Side-chain substitutions in a minibinder against a bacterial helix-turn-helix protein

The target was a bacterial HTH cro/C1-type domain-containing protein, with this sequence: MYLPRLRDLREDHDMTQAQIAAILGIDQRVYSIYETGKRDIPLPHLVTLADYYKVSTDYLLGREKS

The starting design was an 80-residue minibinder: GPPLTADEREEREMLEYARRILGAAGLLEADLDNPRIQEELREYGRRKYRDLSEAEKEYFVRWFKSVIAEEQERLRAAAQ

Predicted starting complex, target first:
Amino acid sequence: MYLPRLRDLREDHDMTQAQIAAILGIDQRVYSIYETGKRDIPLPHLVTLADYYKVSTDYLLGREKS
Amino acid sequence: GPPLTADEREEREMLEYARRILGAAGLLEADLDNPRIQEELREYGRRKYRDLSEAEKEYFVRWFKSVIAEEQERLRAAAQ
Repeated sequence: MYLPRLRDLREDHDMTQAQIAAILGIDQRVYSIYETGKRDIPLPHLVTLADYYKVSTDYLLGREKS
Repeated sequence: GPPLTADEREEREMLEYARRILGAAGLLEADLDNPRIQEELREYGRRKYRDLSEAEKEYFVRWFKSVIAEEQERLRAAAQ
């Protein structure tokens, strides 16, 4: 499932994929697989990013306007 | 035995909640008994997601189905 708000939020914060991967405690190549939608990001990681970006998980899932 | 701590009770409640979501989505108990699947469920309980939105529930089910499909593929490959 492709979640375009992950890339949009990262770019809006001027961060690299490696920096986001470090926040999640995963390899940068694994984060790239999640951000491009090649594999579904696990819910625990989605929650971590929602907390980091100060948005809801529903927003990241495209179900909430922000 | 000794009574559960507050943290242990919350983890147990979140695990039961997660299993009910997956059961309502039609996942079989045999799939949920797989040690790899149980490890992912235990991680859910440790994170204490008490009030999932409808979108989060749908995503949770979708994600667990993909984990089960990957595990089934891994077992088939190991049997060759």

Nothing here was measured; every structure and every effect on binding was a prediction.

The site on the target was a nonpolar patch made of Met1, Ile41, Pro42, Leu43, Pro44, Leu46, Val47 and Leu61. Arg39 and Asp40 bordered it, as did Thr48, Thr57, Asp58 and Arg63. The binder covered it with its third helix, part of its second, and the loop between them. Each mutant was made from the best design so far, the baseline, and compared with it.

We began with Y49F, and when it went into the binder, predicted affinity fell. The binder's Tyr49, in the loop, had rested against the target's Pro44 and Val47. Phenylalanine kept the ring and lacked only the hydroxyl, yet the mutant could not be placed reliably on the target. No hydrogen bond to the target had been seen for that hydroxyl, so the contacts left the loss unexplained.

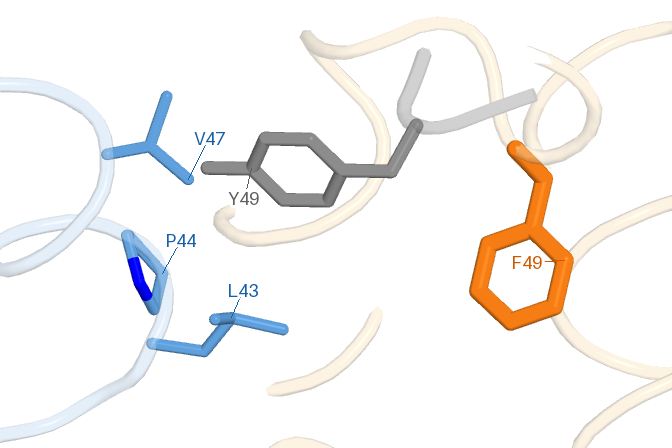
Y49F, laid onto the earlier design's pose near the target's Leu43, Pro44 and Val47, with the old side chain gray, the new one orange and target residues blue. In every panel, a dashed line is a polar contact in that particular model; the description keeps to bonds found in a majority of the models.

Taken alone, Y59T was expected to bind less tightly than the baseline. Tyr59, on the binder's third helix, had lain against the target's Met1, Ile41, Leu43 and Leu61 and hydrogen-bonded to the backbone of Ile41. With threonine, the binding mode became uncertain. So short a side chain probably could neither fill that space nor reach the backbone.

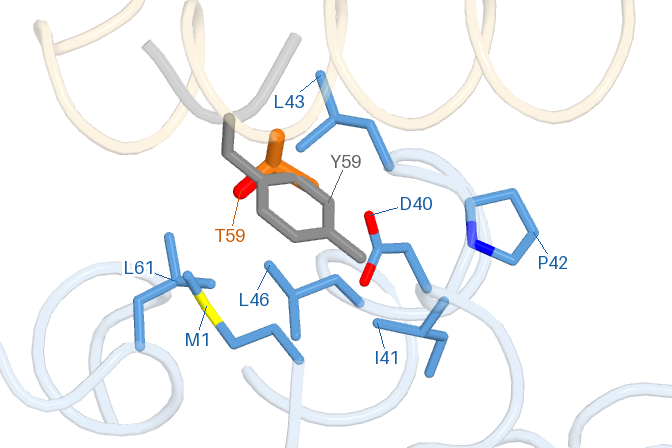
Y59T, with the target's Met1, Ile41, Leu43, Leu61 and neighbors.

Once Y44F was introduced, the modelled binder became a tighter one. Tyr44, on its second helix, had made no lasting contact with the target. Phe44 just grazed the target's Leu43, and the binder's Tyr59 now also reached Leu46. Dropping a hydroxyl beside a nonpolar patch may have let the surfaces settle together. This mutant became the baseline.

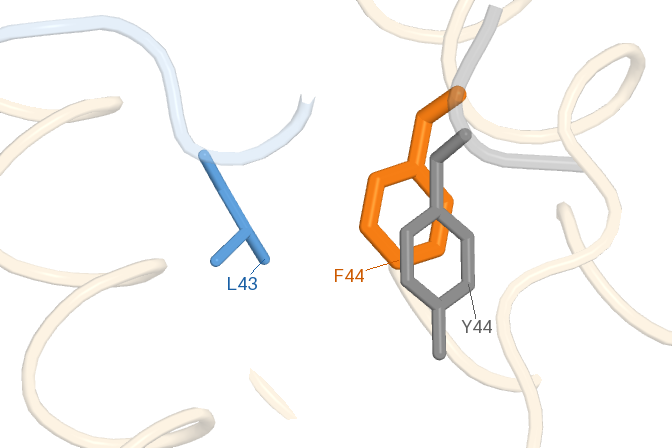
Y44F, with the target's Leu43.

Modeling suggested that, upon E56T, the binder gained affinity. Glu56, on the third helix, had hydrogen-bonded to the target's Thr57, but it also held a negative charge close to the target's Asp58. Thr56 hydrogen-bonded to both, so a likely repulsion had given way to a favorable contact. The baseline now carried Y44F+E56T.

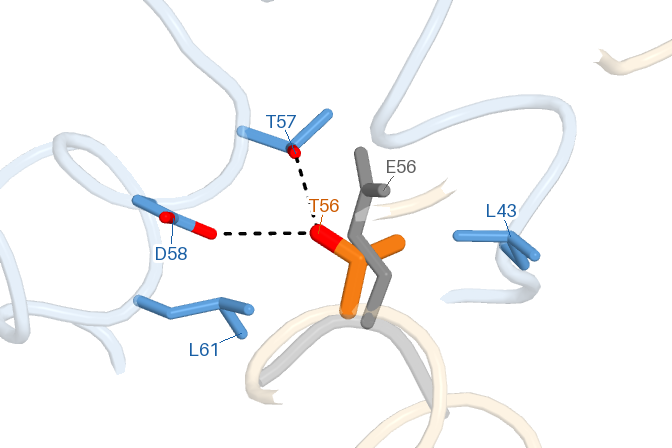
E56T, with the target's Leu43, Thr57, Asp58 and Leu61.

As far as predicted binding went, K48I was roughly neutral. The binder's Lys48, in the loop, had no regular partner on the target, whereas Ile48 leaned on the target's Leu43 and Val47. But its neighbor Tyr49 let go of Pro44 and Val47, so one piece of nonpolar packing seemed to have been traded for another. The substitution was not kept.

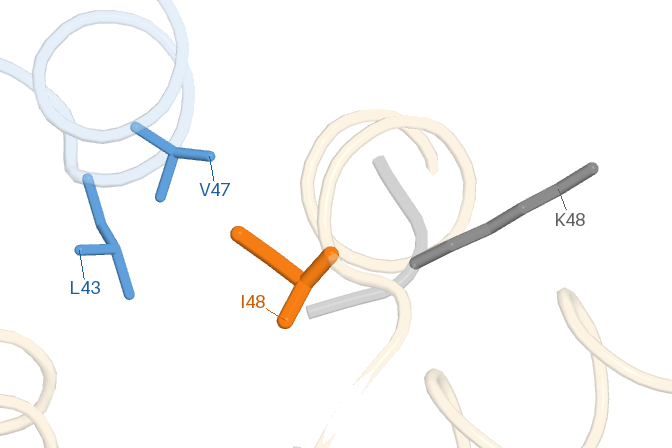
K48I, with the old binder laid onto the new pose beside the target's Leu43 and Val47.

When we put Y49W into the binder, computed affinity fell sharply. Unlike the tyrosine, the larger tryptophan found no stable hold on the target. The damage also spread: the binder's Arg47 came away from the target's Pro44, and its Trp63 from Asp40. A ring that fitted poorly here may have shifted the whole binder.

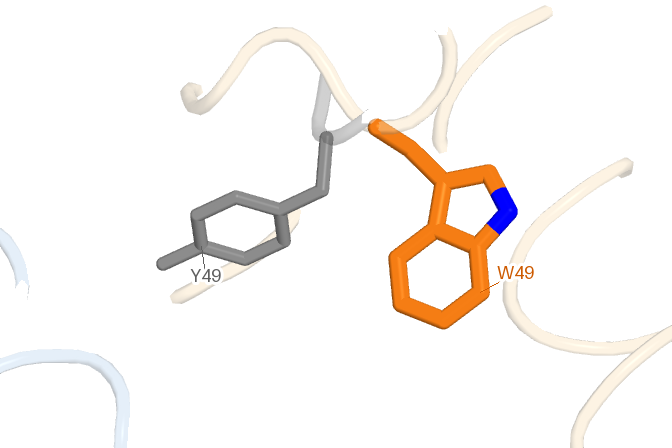
Y49W, with the old binder laid onto the new pose and no target residue near enough to draw.

By itself, Y59M was predicted to bind far less tightly than the baseline. Methionine still touched the target's Ile41 and Leu61, but gave up Met1, Leu43, Leu46 and the backbone hydrogen bond. The binder's Glu43 picked up Pro44 and its Tyr49 moved from Pro44 to Leu43, without making up the difference. Taken with the threonine mutant, this suggested that position 59 needed tyrosine's broad ring, its hydroxyl, or both.

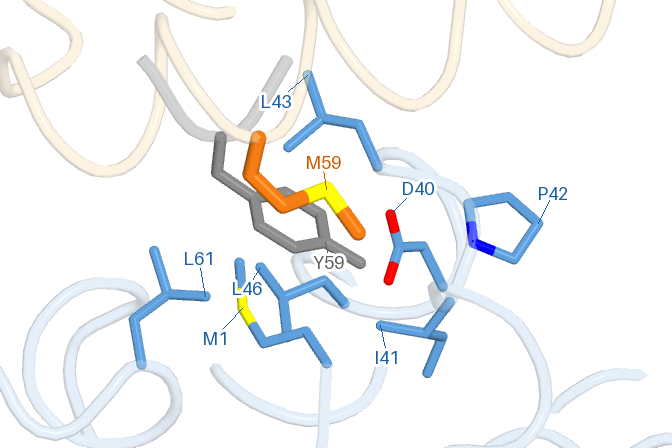
Y59M, with the target's Met1, Ile41, Leu43, Leu46, Leu61 and neighbors.

With F60N in place, the binder became a much weaker one in the model. Phe60, on the third helix, had sat against the target's Leu43, and the mutant had no trustworthy docked arrangement. A small, polar amide was presumably a poor cover for a leucine.

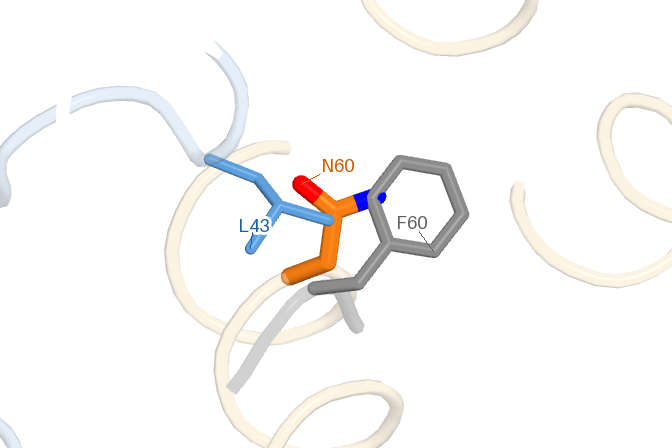
F60N, with the target's Leu43.

Modeling suggested that F60L also cost the binder a great deal of affinity. Leu60 still met the target's Leu43, although the binder's Tyr49 lost Pro44. Those contacts hardly accounted for so large a drop. Since both asparagine and leucine fared badly, the size and flat shape of phenylalanine seemed to matter, beyond its being nonpolar.

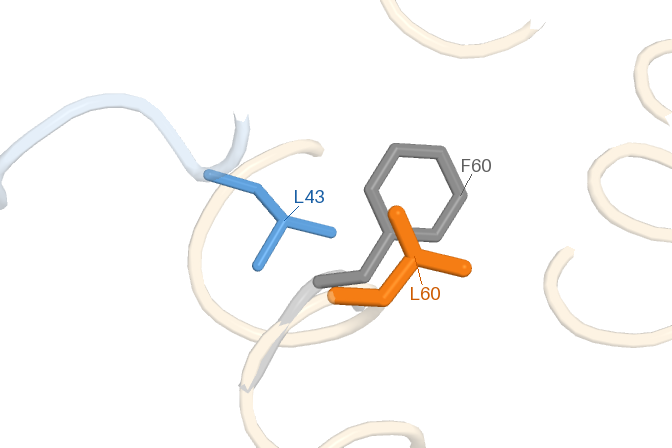
F60L, with the target's Leu43.

For predicted binding, R62P was strongly detrimental. The binder's Arg62 had lain along the target's Met1 and Asp40 and formed a salt bridge with Asp40. With proline, the complex could not be modelled with confidence. Proline removed the charge and probably also distorted the third helix, and this mutant could not separate the two effects.

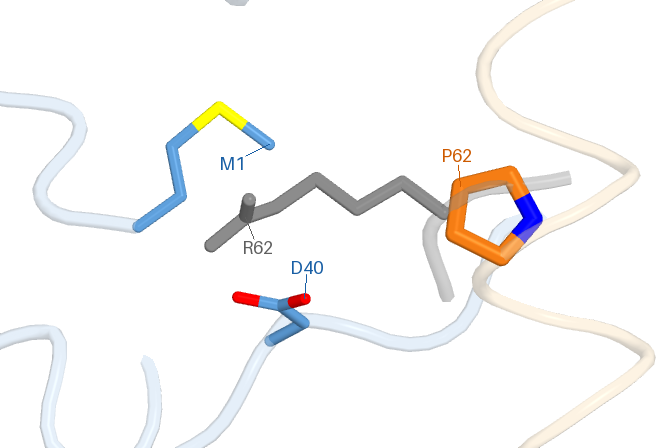
R62P, with the target's Met1 and Asp40.

When T56N went into the binder, predicted affinity dropped steeply. Thr56 had hydrogen-bonded to the target's Thr57 and Asp58, while the asparagine mutant found no convincing placement. Asparagine is also neutral and polar, so avoiding a negative charge was apparently not enough. The position seemed to favor threonine's compact shape and the placing of its hydroxyl.

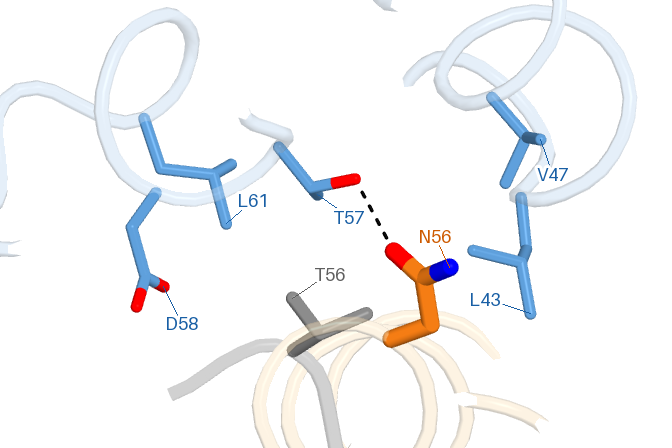
T56N, with the target's Thr57, Asp58 and nearby nonpolar residues.

On its own, Y49P was expected to bind less tightly than the baseline. Proline only brushed the target's Val47 and no longer covered Pro44, which the binder's Glu43 now touched. A smaller aromatic, a larger aromatic and a rigid proline had all fallen short, suggesting a rather specific fit for tyrosine in this loop.

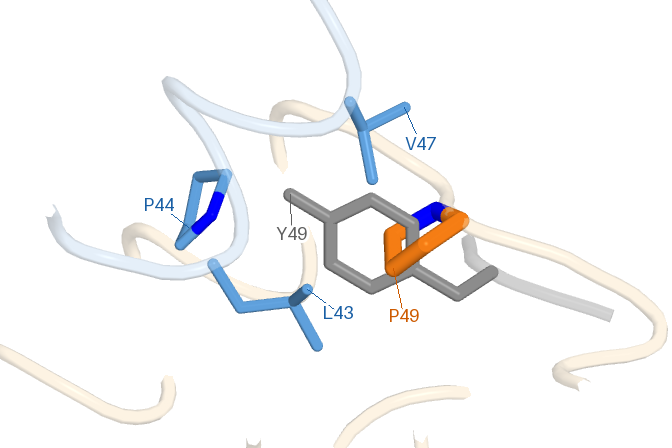
Y49P, with the target's Leu43, Pro44 and Val47.

Once F64M was introduced, the binder became a tighter one by prediction. Neither side chain at this third-helix position made a persistent contact with the target. What changed was the binder's Tyr49, which moved from the target's Pro44 to Leu43. Flexible methionine may have altered the binder's internal packing, though the contacts did not establish the cause. The baseline became Y44F+E56T+F64M.

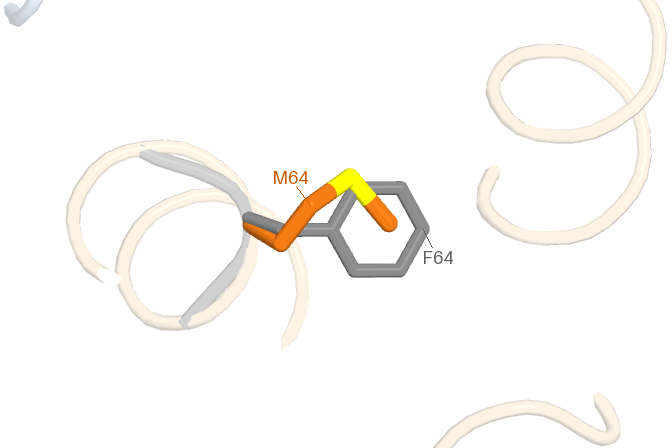
F64M, with no target residue near enough to draw.

Modeling suggested that, upon T56E, the binder lost much of its affinity. In this baseline, Thr56 rested on the target's Thr57 and hydrogen-bonded to Asp58. Restoring glutamate gave a hydrogen bond to Thr57 but put like charges together again at Asp58, and the binder's Tyr49 slipped off Leu43. The reversal supported the idea that an acid was unwelcome here.

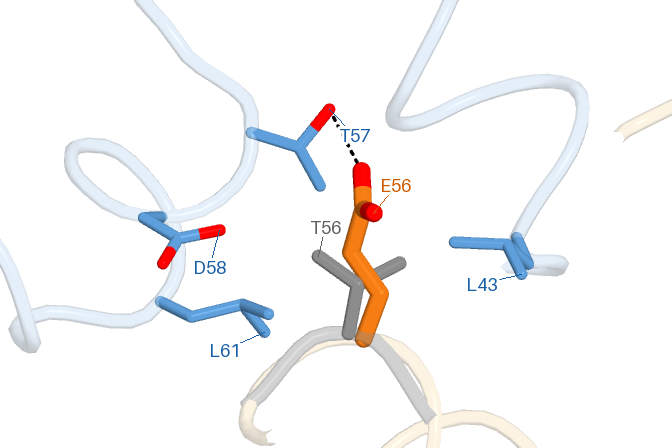
T56E, with the target's Leu43, Thr57, Asp58 and Leu61.

K48I, tried again on the newer baseline, was detrimental to predicted binding. Ile48 once more took up the target's Leu43 and Val47, and the binder's Thr56 gained Leu43, but Tyr49 lost both Leu43 and Val47. The two loop residues appeared to compete for one surface, and the exchange may have cost more now that Tyr49 had shifted.

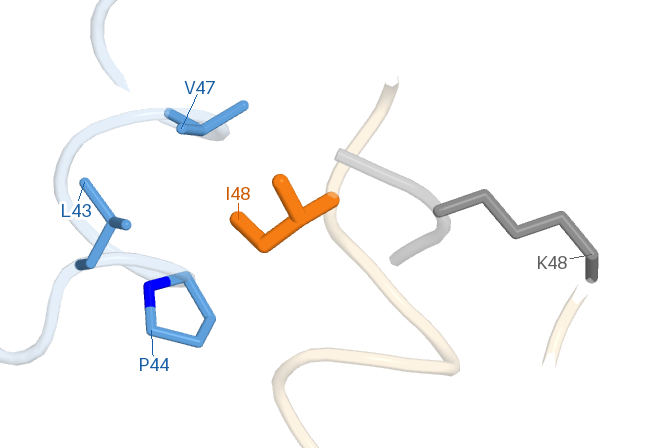
K48I, with the old binder laid onto the new pose beside the target's Leu43, Pro44 and Val47.

When we put E54D into the binder, computed affinity held about level. Neither acid at this third-helix position engaged the target consistently, so shortening the side chain while keeping its charge presumably had little to disturb. The baseline stayed as it was.

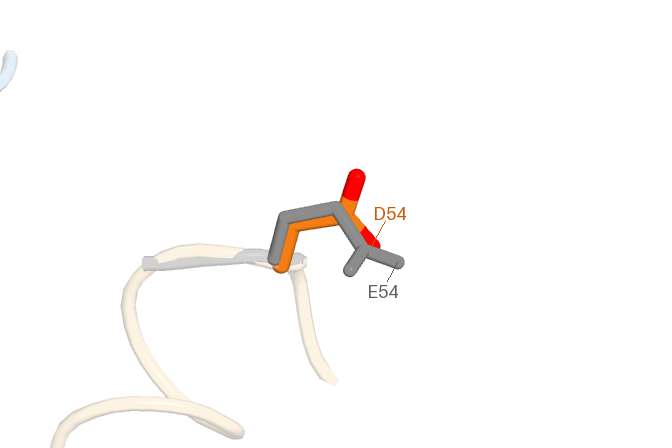
E54D, with no target residue near enough to draw.

Taken alone, E70F was expected to bind about as tightly as the baseline. Glu70, farther along the third helix, had formed a salt bridge with the target's Arg39. Phe70 lay against that arginine instead, as aromatic rings often do, while the binder's Thr56 lost its packing against Thr57. The changes seemed to balance, and glutamate stayed.

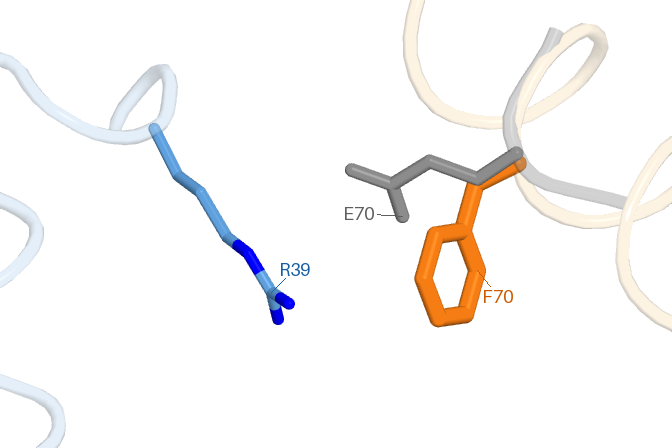
E70F, with the target's Arg39.

Once E58D was introduced, the modelled binder was neither appreciably tighter nor weaker. Glu58, on the third helix, had formed a salt bridge with the target's Arg63, which the shorter aspartate did not maintain. That pairing probably contributed little, as is common for salt bridges exposed to water. The substitution was not carried forward.

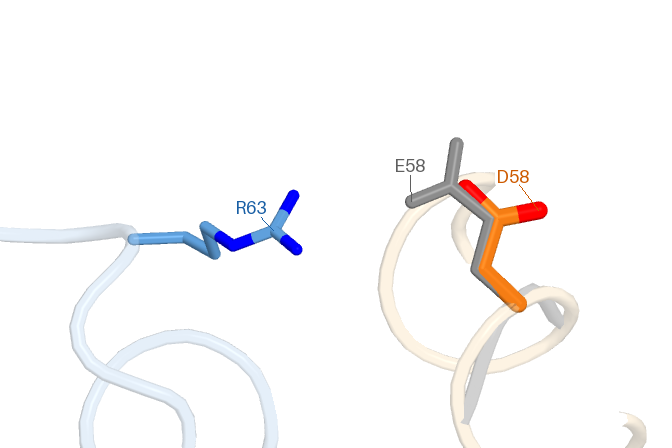
E58D, with the target's Arg63.

The best design overall was Y44F+E56T+F64M. It was predicted to bind far better than the starting design, with a confidently modelled interface, and this was its sequence: GPPLTADEREEREMLEYARRILGAAGLLEADLDNPRIQEELREFGRRKYRDLSEATKEYFVRWMKSVIAEEQERLRAAAQ

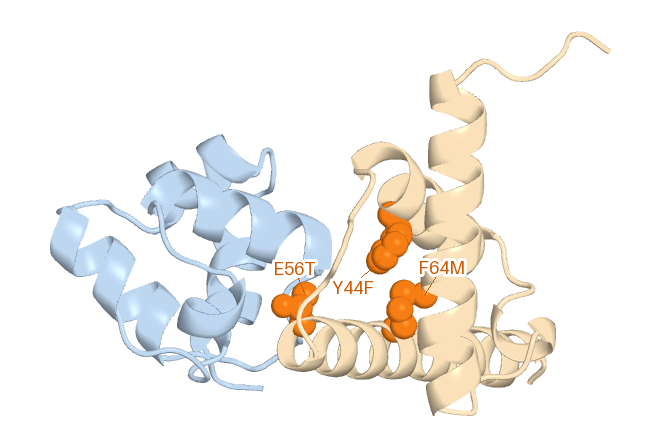
The final complex, with the target pale blue, the binder pale orange and the side chains that differ from the start as orange spheres.

So what did this target want from a binder? The predictions favored aromatic side chains over its nonpolar patch: tyrosine at binder position 59, spanning the target's Met1, Ile41, Leu46 and Leu61 and hydrogen-bonding to the Ile41 backbone; phenylalanine at 60 and 44, against Leu43; and tyrosine at 49, on Leu43 and Val47. Just off the interface, they preferred methionine to phenylalanine at 64.

Around the patch, they favored threonine at binder position 56, hydrogen-bonded to the target's Asp58, and keeping arginine at 62, opposite Asp40, though only proline was tried there. The binder's Arg47, Ser53 and Trp63 also made contacts but were never varied. Positions 54, 58 and 70 tolerated the substitutions tried, even where a salt bridge was lost.

The predictions argued against glutamate or asparagine at 56, smaller side chains at 59 or 60, proline at 62, and any of the tested replacements for Tyr49. They also gave no reason to add a nonpolar residue at 48, where new contacts came at the expense of its neighbor's.